User: Which surface does this 91-residue minibinder cover on the fowlpox virus putative ankyrin repeat protein FPV223?

Target: MNVLKLLCKYHVDINISSHSSGRTSLHYAVLFNHKRALSFLLARGADVFKKDACMCTPLYYAMLSDQRDMVTMLLHSKKYIVKFRNKLDLHNAIETGNIKVIKTLLDNGVNENSVDKDGLTPLHYAVKYGNISIVKMFVIR

Starting binder: SEEEKLEKEQSKLGKRALKAMRRAVKVIKKSPPGSPLDKEFARLFLKVKQAQDKVIAASLSGDKKALKEALKELSEALDEFDRADAAARAN

Predicted complex (target, then binder):
């Protein structure tokens, strides 16, 4: 499905969400795994930080669905790199348990020592969930 | 021990929550944007995600009372999700 068909089919604007779902074109590009649509929207400055009605960014959906290419594309967007890094991205990725996504985040320079509201790092999350493979990723580096 | 029971329950419900959230995305993808199914499963997704976030926060803080309450909330959200998913599959 090309970018124009996707935009027309779902009646979405680049930066305008649907009223009830709160999803933007960027959310839908990720949900349907449409890399060309994602690339087009990112090139035109789509807002990578917009949360939908589920309080989820496009990046969260990419992590939830193990879409590493989408994760990489979103993390390399100028708006994400220059304007804002979600300090809880690693905490969220560890919550999903996806080792490949966690590695992708680390390789793309997210702050591995960020803290949540209680001062807990991603390593604290990894230890609490008892996932030795994830713990090794933080210790060996 | 009580701590071991809580950890086992947390692990079980955490796996169930991840599965439910992934299932909700599949239902949403099959539904027209803004449709009743889209709205219902977006609401259920958020409820499960918020309850899971509370479980994680309580677990990491060591507050056993908050953890028990959060696990109950998560279990109830997942039961509601399962009922809605069963109804959606029947149609």
């Amino acid at each position: 499905m090309n970018v124009l068909k996707l935009l027309c089919k779902y009646h979405v604007d680049i930066n305008i969400s649907s009223h009830s779902s709160g999803r933007t074109s960027l959310h839908y590009a990720v949900l349907f795994n449409h890399k060309r649509a994602l690339s087009f929207l990112l090139a035109r400055g789509a807002d990578v930080f917009k949360k939908d009605a589920c309080m989820c960014t496009p990046l969260y959906y990419a992590m939830l669905s193990d879409q590493r290419d989408m994760v990489t594309m979103l993390l390399h967007s100028k708006k994400y790199i220059v304007k804002f890094r979600n300090k809880l991205d690693l905490h969220n990725a560890i919550e999903t348990g996806n080792i490949k996504v966690i590695k992708t985040l680390l390789d793309n320079g997210v702050n591995e020592n960020s803290v949540d509201k209680d001062g807990l790092t991603p390593l604290h999350y990894a230890v609490k969930y008892g996932n030795i493979s994830i713990v090794k990723m933080f210790v060996i580096r | 021990s009580e701590e071991e029971k809580l950890e086992k329950e947390q692990s079980k419900l955490g796996k169930r929550a991840l599965k439910a959230m992934r299932r909700a995305v599949k239902v949403i993808k099959k539904s027209p944007p803004g449709s009743p199914l889209d709205k219902e499963f977006a609401r259920l997704f958020l409820k499960v995600k918020q309850a899971q976030d509370k479980v994680i926060a309580a677990s990491l803080s060591g507050d056993k009372k908050a953890l028990k309450e959060a696990l109950k909330e998560l279990s109830e959200a997942l039961d509601e999700f399962d009922r809605a998913d069963a109804a959606a599959r029947a149609n």

Model: It covers a tyrosine-rich strip of helices and loops, from target Arg23 and Tyr28, past Tyr61 and Leu64, to Tyr125 and Tyr129. Two binder helices and their connecting loop lie along it. All structures and binding effects here are computed, not measured.

User: The starting binder is the current lead, and each design mutates the lead. True or false: with p.Gln52Asn, p.Ile56Leu and p.Leu60Phe, it binds less tightly.

Model: False; predicted binding is roughly equal. On the second helix, Asn52 gains a hydrogen bond to target Tyr129, Leu56 adds target Lys128, and Phe60 adds target His124. Binder Lys49 loses target Cys56, and the lead stands.

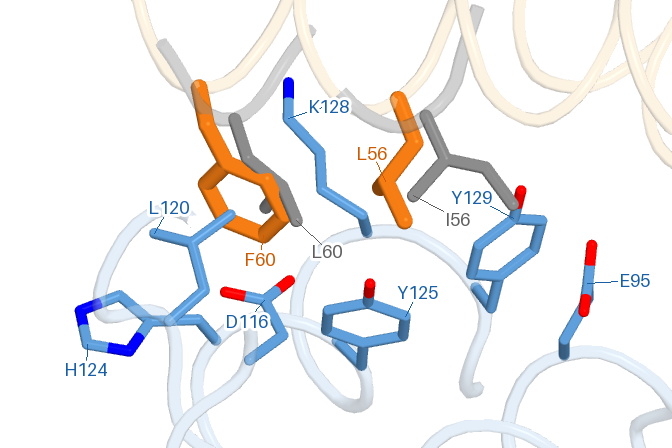
Mutations p.Leu60Phe and p.Ile56Leu near target His124, Tyr125 and Lys128, with old side chains gray, new ones orange and target residues blue. The close-ups each come from a single predicted structure, whose polar contacts are dashed; the text follows the consensus of the predictions, so the two can differ.

User: What happens to binding with p.Ile28Gln, p.Ala42Tyr and p.Lys49Ala?

Model: It is predicted to fall sharply, with no reliable bound arrangement. Ile28 and Ala42 graze target Arg23 in the lead, while Lys49 rests against target Cys56 and Tyr60. Crowding by tyrosine or loss of lysine's long side chain could be responsible.

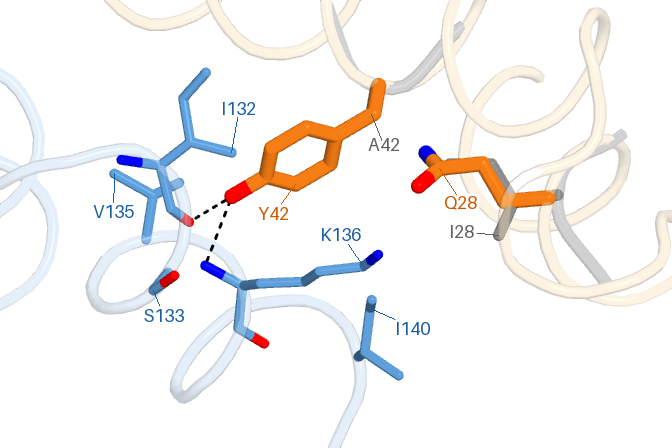
Mutations p.Ala42Tyr and p.Ile28Gln with target Ile132 and Lys136, the old binder overlaid on the new pose.

User: True or false: p.Lys29Ser, p.Pro33Ser and p.Gly34Ser would favor binding.

Model: False; they disfavor predicted binding. Ser29, on the first helix, loses lysine's hydrogen bond to the target Leu31 backbone and most contact with target Leu31 and Phe32. In the loop, Ser34 contributes little contact, and Ser33 adds a hydrogen bond to target Tyr28 that apparently cannot compensate.

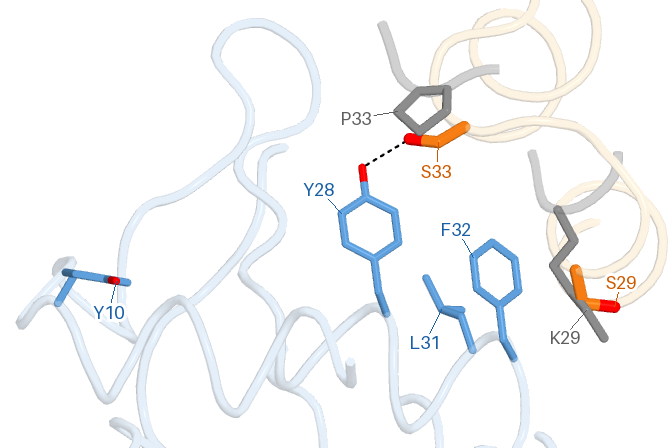
Mutations p.Lys29Ser and p.Pro33Ser near target Tyr28, Leu31 and Phe32.

User: How do p.Gly34Leu, p.Ile56Lys and p.Ser59Trp look?

Model: Very poor; modelled binding deteriorates greatly, and the binder's placement is uncertain. Gly34 and Ser59 only skim the target in the lead, but Ile56 lies against target Tyr125 and Tyr129, where a charge may be unwelcome.

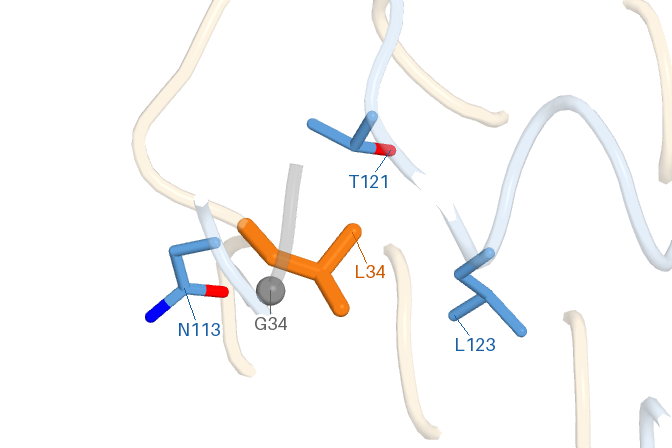
Mutation p.Gly34Leu with target Asn113, Thr121 and Leu123, the old binder overlaid on the new pose.

User: Would p.Pro33Trp, p.Asp38Gln and p.Ile56Met disrupt binding?

Model: Yes, severely in the prediction, leaving no dependable pose. Glutamine cannot keep Asp38's salt bridge to target Arg23. The contacts of Pro33 and Ile56 with target tyrosines may also suffer, so the cause is unresolved.

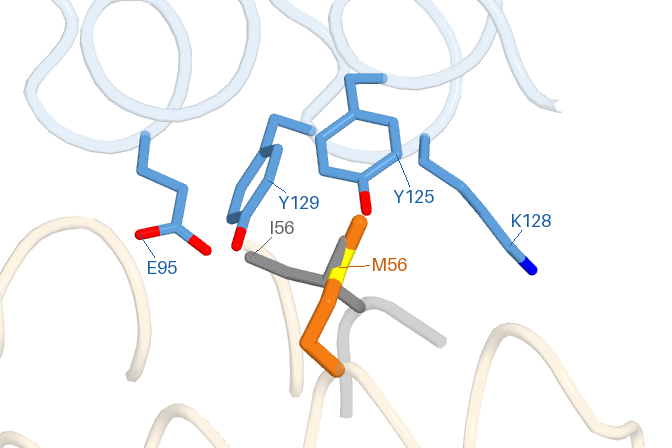
Mutation p.Ile56Met near target Tyr125 and Tyr129.

User: Give a verdict on p.Gln10Trp, p.Ala42Val and p.Ser59Tyr: tighter, looser or the same?

Model: Far looser, as computed, with no trustworthy docking. In the lead, Gln10 has no lasting contact, Ala42 brushes target Arg23 and Cys54, and Ser59 brushes target Lys128. Added bulk may not fit, but such light contacts explain little.

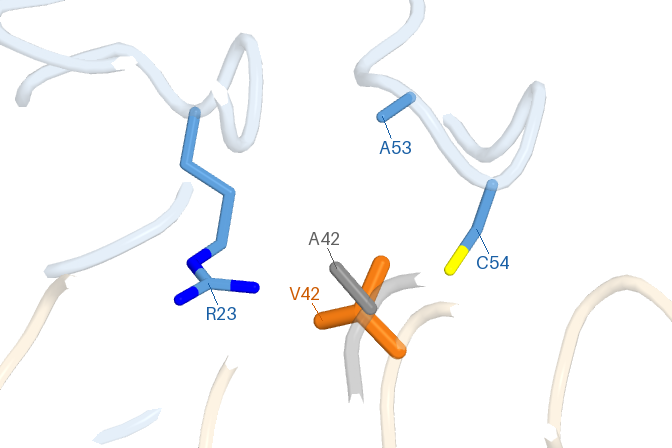
Mutation p.Ala42Val near target Arg23, Ala53 and Cys54.

User: True or false: the design with p.Asp38Lys, p.Leu46Ser and p.Gln50Glu binds less tightly than the current lead.

Model: True; predicted binding is much weaker and the pose unresolved. Lys38 would put a positive charge by target Arg23, and serine removes Leu46's nonpolar surface from target Cys54. Gln50 has no stable contact to lose.

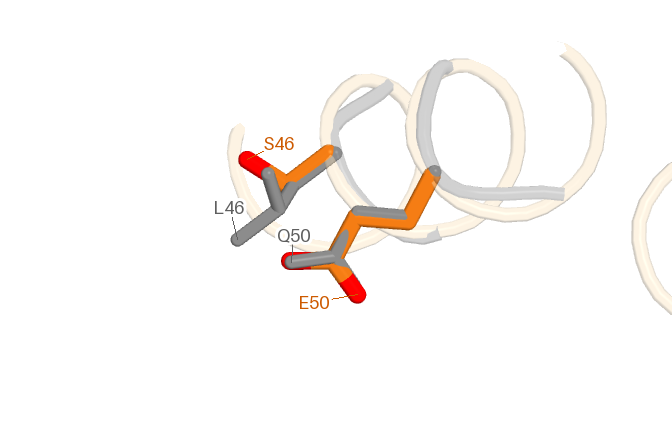
Mutations p.Leu46Ser and p.Gln50Glu, the old binder overlaid on the new pose, with no target residue close enough to draw.

User: What happens with p.Lys39Glu, p.Ala42Ser and p.Gln52Asn?

Model: Binding is expected to stay put. Glu39 and Ser42 turn faint contacts into hydrogen bonds with target Ser20 and Arg23, respectively, while Asn52 stays peripheral. Binder Lys29 loses its hydrogen bond, perhaps offsetting the gains.

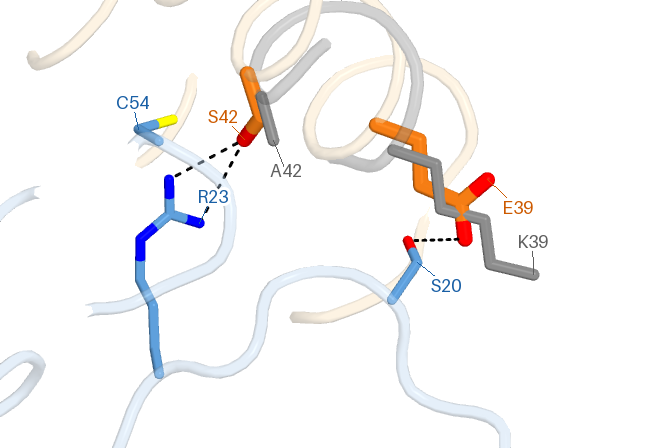
Mutations p.Ala42Ser and p.Lys39Glu near target Ser20 and Arg23.

User: True or false: p.Ser11Gln would favor binding.

Model: False; modelled binding is essentially unaffected. Neither side chain holds a contact with the target from this first-helix position.

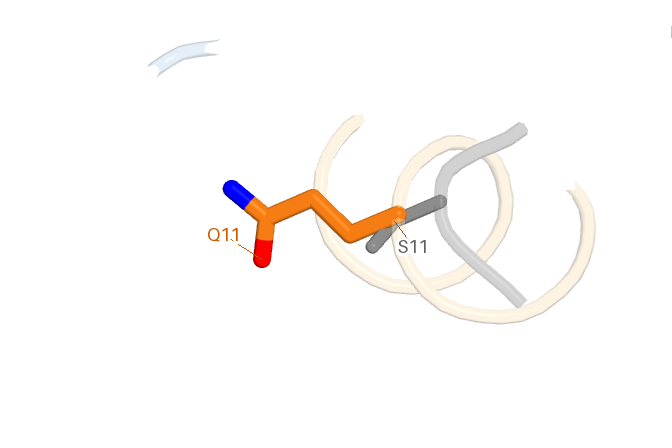
Mutation p.Ser11Gln, with no target residue close enough to draw.

User: How does p.Gln52Asn look alone?

Model: Unremarkable, with predicted binding about unchanged. Both amides merely graze target Glu95.

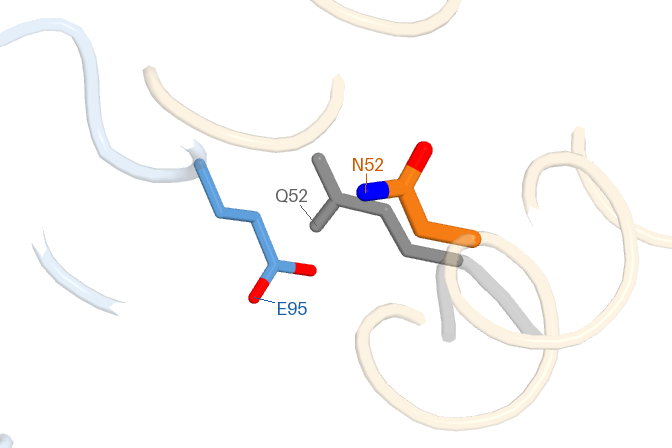
Mutation p.Gln52Asn near target Glu95.

User: Would p.Arg22Asp, p.Leu46Ser and p.Leu60Glu disrupt binding?

Model: Yes, computed binding drops steeply, and no convincing pose emerges. Aspartate is probably too short to copy Arg22's hydrogen bond to the target Leu64 backbone. Polar groups also replace Leu46 at target Cys54 and Leu60 at target Leu120, Tyr125 and Lys128.

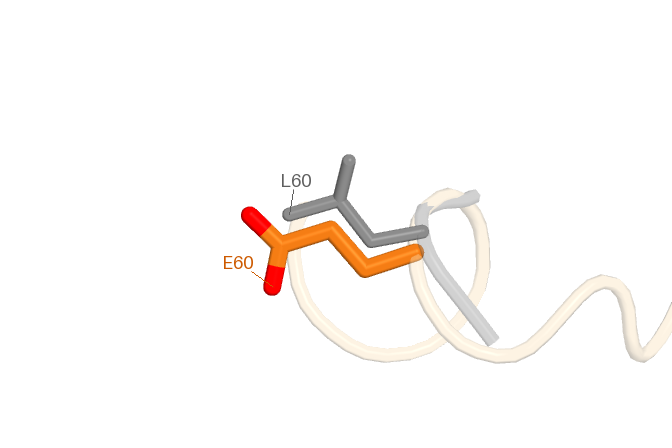
Mutation p.Leu60Glu, the old binder overlaid on the new pose, with no target residue close enough to draw.

User: Tighter, looser or the same with p.Ser11Gln, p.Gly14Tyr and p.Ile56Leu?

Model: Tighter, by prediction, and this design becomes the current lead. Where glycine has no lasting contact, Tyr14 lies against target Glu95 and Tyr129 and hydrogen-bonds to the target backbone at Ile94, Glu95 and Gly97. Gln11 now meets target Gly130, and Leu56 keeps the tyrosine contacts, though Lys29 lets go of target Leu31. Tyr14's ring and hydroxyl plausibly drive the gain, but that mutation is not isolated.

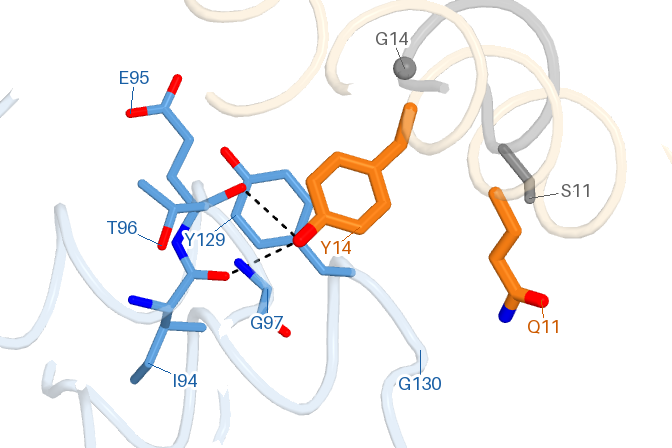
Mutations p.Gly14Tyr and p.Ser11Gln near target Glu95, Tyr129 and Gly130.

User: True or false: with p.Tyr14Ile, p.Leu56Ile and p.Leu60Asp, this new lead binds less tightly.

Model: Probably true, though the prediction leaves doubt. Ile14 keeps target Tyr129 but has no hydroxyl for the backbone hydrogen bonds, and Ile56 loses target Tyr125. Asp60 gains a salt bridge to target Lys128 and a hydrogen bond to target His124, yet target Asp116 and Asp118 may repel it.

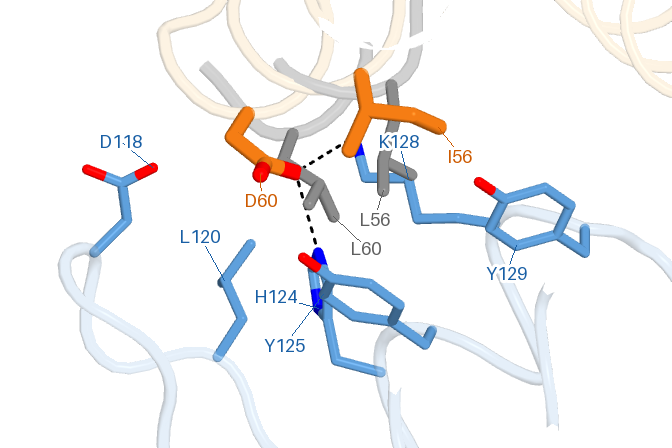
Mutations p.Leu60Asp and p.Leu56Ile near target Asp118, His124 and Lys128.

User: What happens with p.Leu60Ile?

Model: Predicted binding stays about level, so the lead is kept. The similarly sized isoleucine retains target Leu120 and Lys128 and adds target His124.

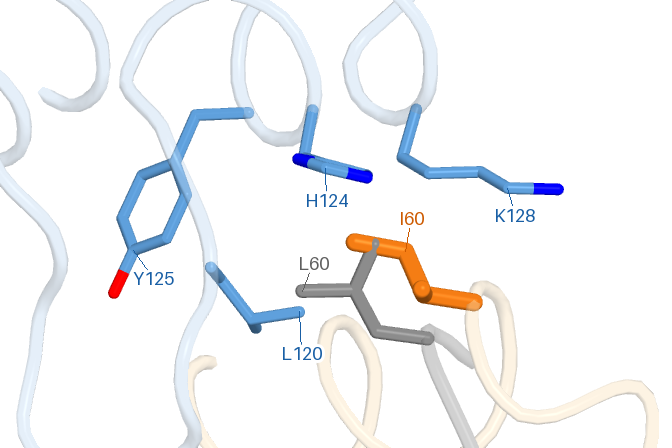
Mutation p.Leu60Ile near target Leu120, His124 and Lys128.

User: True or false: p.Leu60Phe would favor binding.

Model: True, as modelled, and it joins the current lead. Phe60 keeps target Leu120 and Lys128 and also reaches target His124 and Tyr125, suggesting that a broad ring suits this partly aromatic patch. The same mutation brings no net gain in the first design, so its benefit may depend on the surrounding sequence.

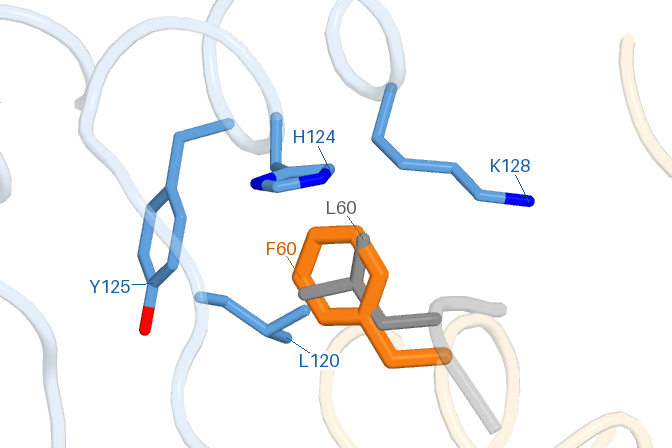
Mutation p.Leu60Phe near target Leu120, His124, Tyr125 and Lys128.

User: How do p.Lys5Glu, p.Val25Leu and p.Ala57Lys look?

Model: Promising: predicted binding improves, and all three are carried forward. On the first helix, Leu25 keeps valine's contact with target Tyr61 and extends to target Leu64, perhaps filling nonpolar space. Positions 5 and 57 have no stable target contact before or after, though they could contribute indirectly.

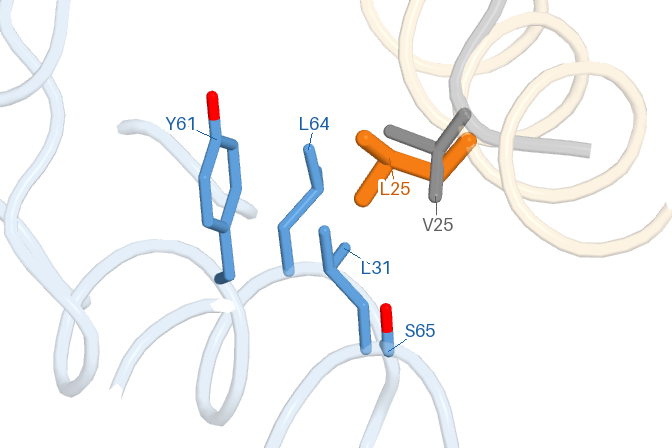
Mutation p.Val25Leu near target Tyr61 and Leu64.

User: Would p.Gln11Glu, p.Tyr14Leu and p.Asp38Leu disrupt binding?

Model: Yes, a large loss is predicted, without a reliable pose. Leucine can reproduce neither Tyr14's hydrogen bonds nor Asp38's salt bridge, and Glu11 adds charge where glutamine meets target Tyr129 and Gly130.

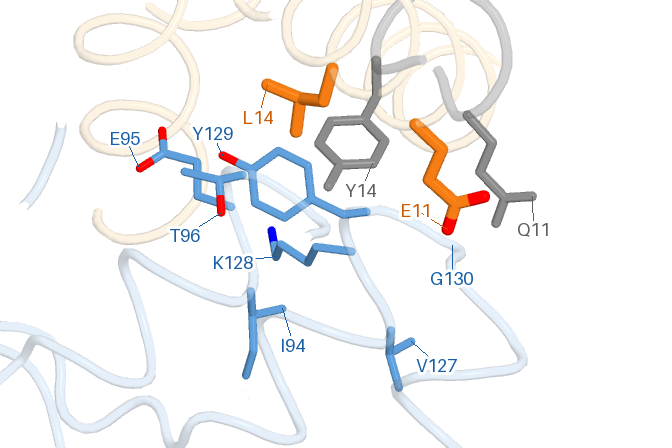
Mutations p.Tyr14Leu and p.Gln11Glu near target Glu95, Tyr129 and Gly130.

User: And the verdict on p.Lys29Leu, p.Asp38Gln and p.Phe45Asn?

Model: Far looser, as computed. Phe45 spans target Cys54, Cys56, Tyr61 and Leu64, whereas the small, polar Asn45 keeps only the first of these. Gln38 loses the salt bridge to target Arg23. Leu29 adds target Leu31 and salt bridges form elsewhere, apparently without making up the difference.

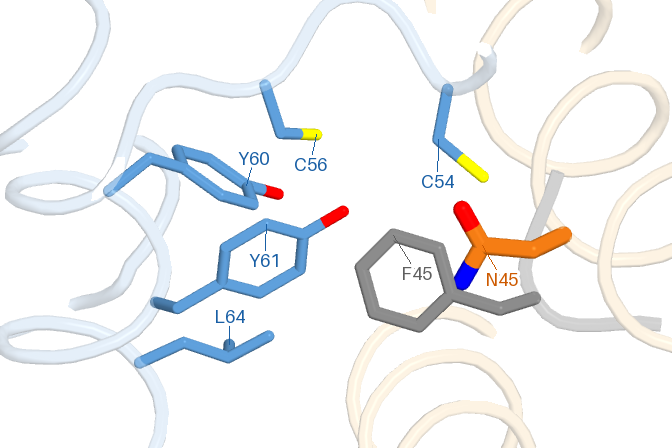
Mutation p.Phe45Asn near target Cys54, Cys56, Tyr61 and Leu64.

User: Which design is best overall?

Model: The one carrying p.Lys5Glu, p.Ser11Gln, p.Gly14Tyr, p.Val25Leu, p.Ile56Leu, p.Ala57Lys and p.Leu60Phe. Its predicted binding is far better than the starting binder's, with moderate confidence in the interface.

Final binder: SEEEELEKEQQKLYKRALKAMRRALKVIKKSPPGSPLDKEFARLFLKVKQAQDKVLKASFSGDKKALKEALKELSEALDEFDRADAAARAN

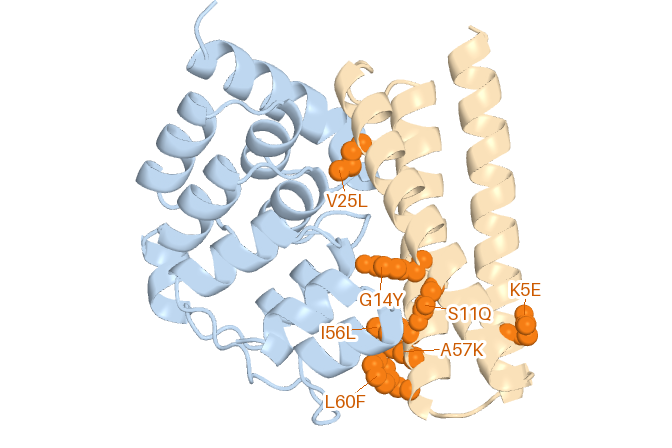
The final complex, with the target pale blue, the binder pale orange and side chains that differ from the start as orange spheres.

User: What does this target want from a binder?

Model: The predictions favor a nonpolar center, with binder Leu25 and Phe45 against target Tyr61 and Leu64, Leu46 against target Cys54, and Arg22 reaching the target backbone. At one end, they favor an acid at binder position 38, facing target Arg23. At the other, they favor Tyr14 for its ring and hydrogen bonds, a branched nonpolar residue at 56 against target Tyr125 and Tyr129, and an aromatic ring at 60.

They disfavor designs that remove binder Asp38 or Tyr14, make 45 or 46 polar, put lysine at 56 or an acid at 60, or add bulky groups at 42 or 59. Those warnings are inferred from combined mutations; only Phe60 has a predicted benefit shown in isolation.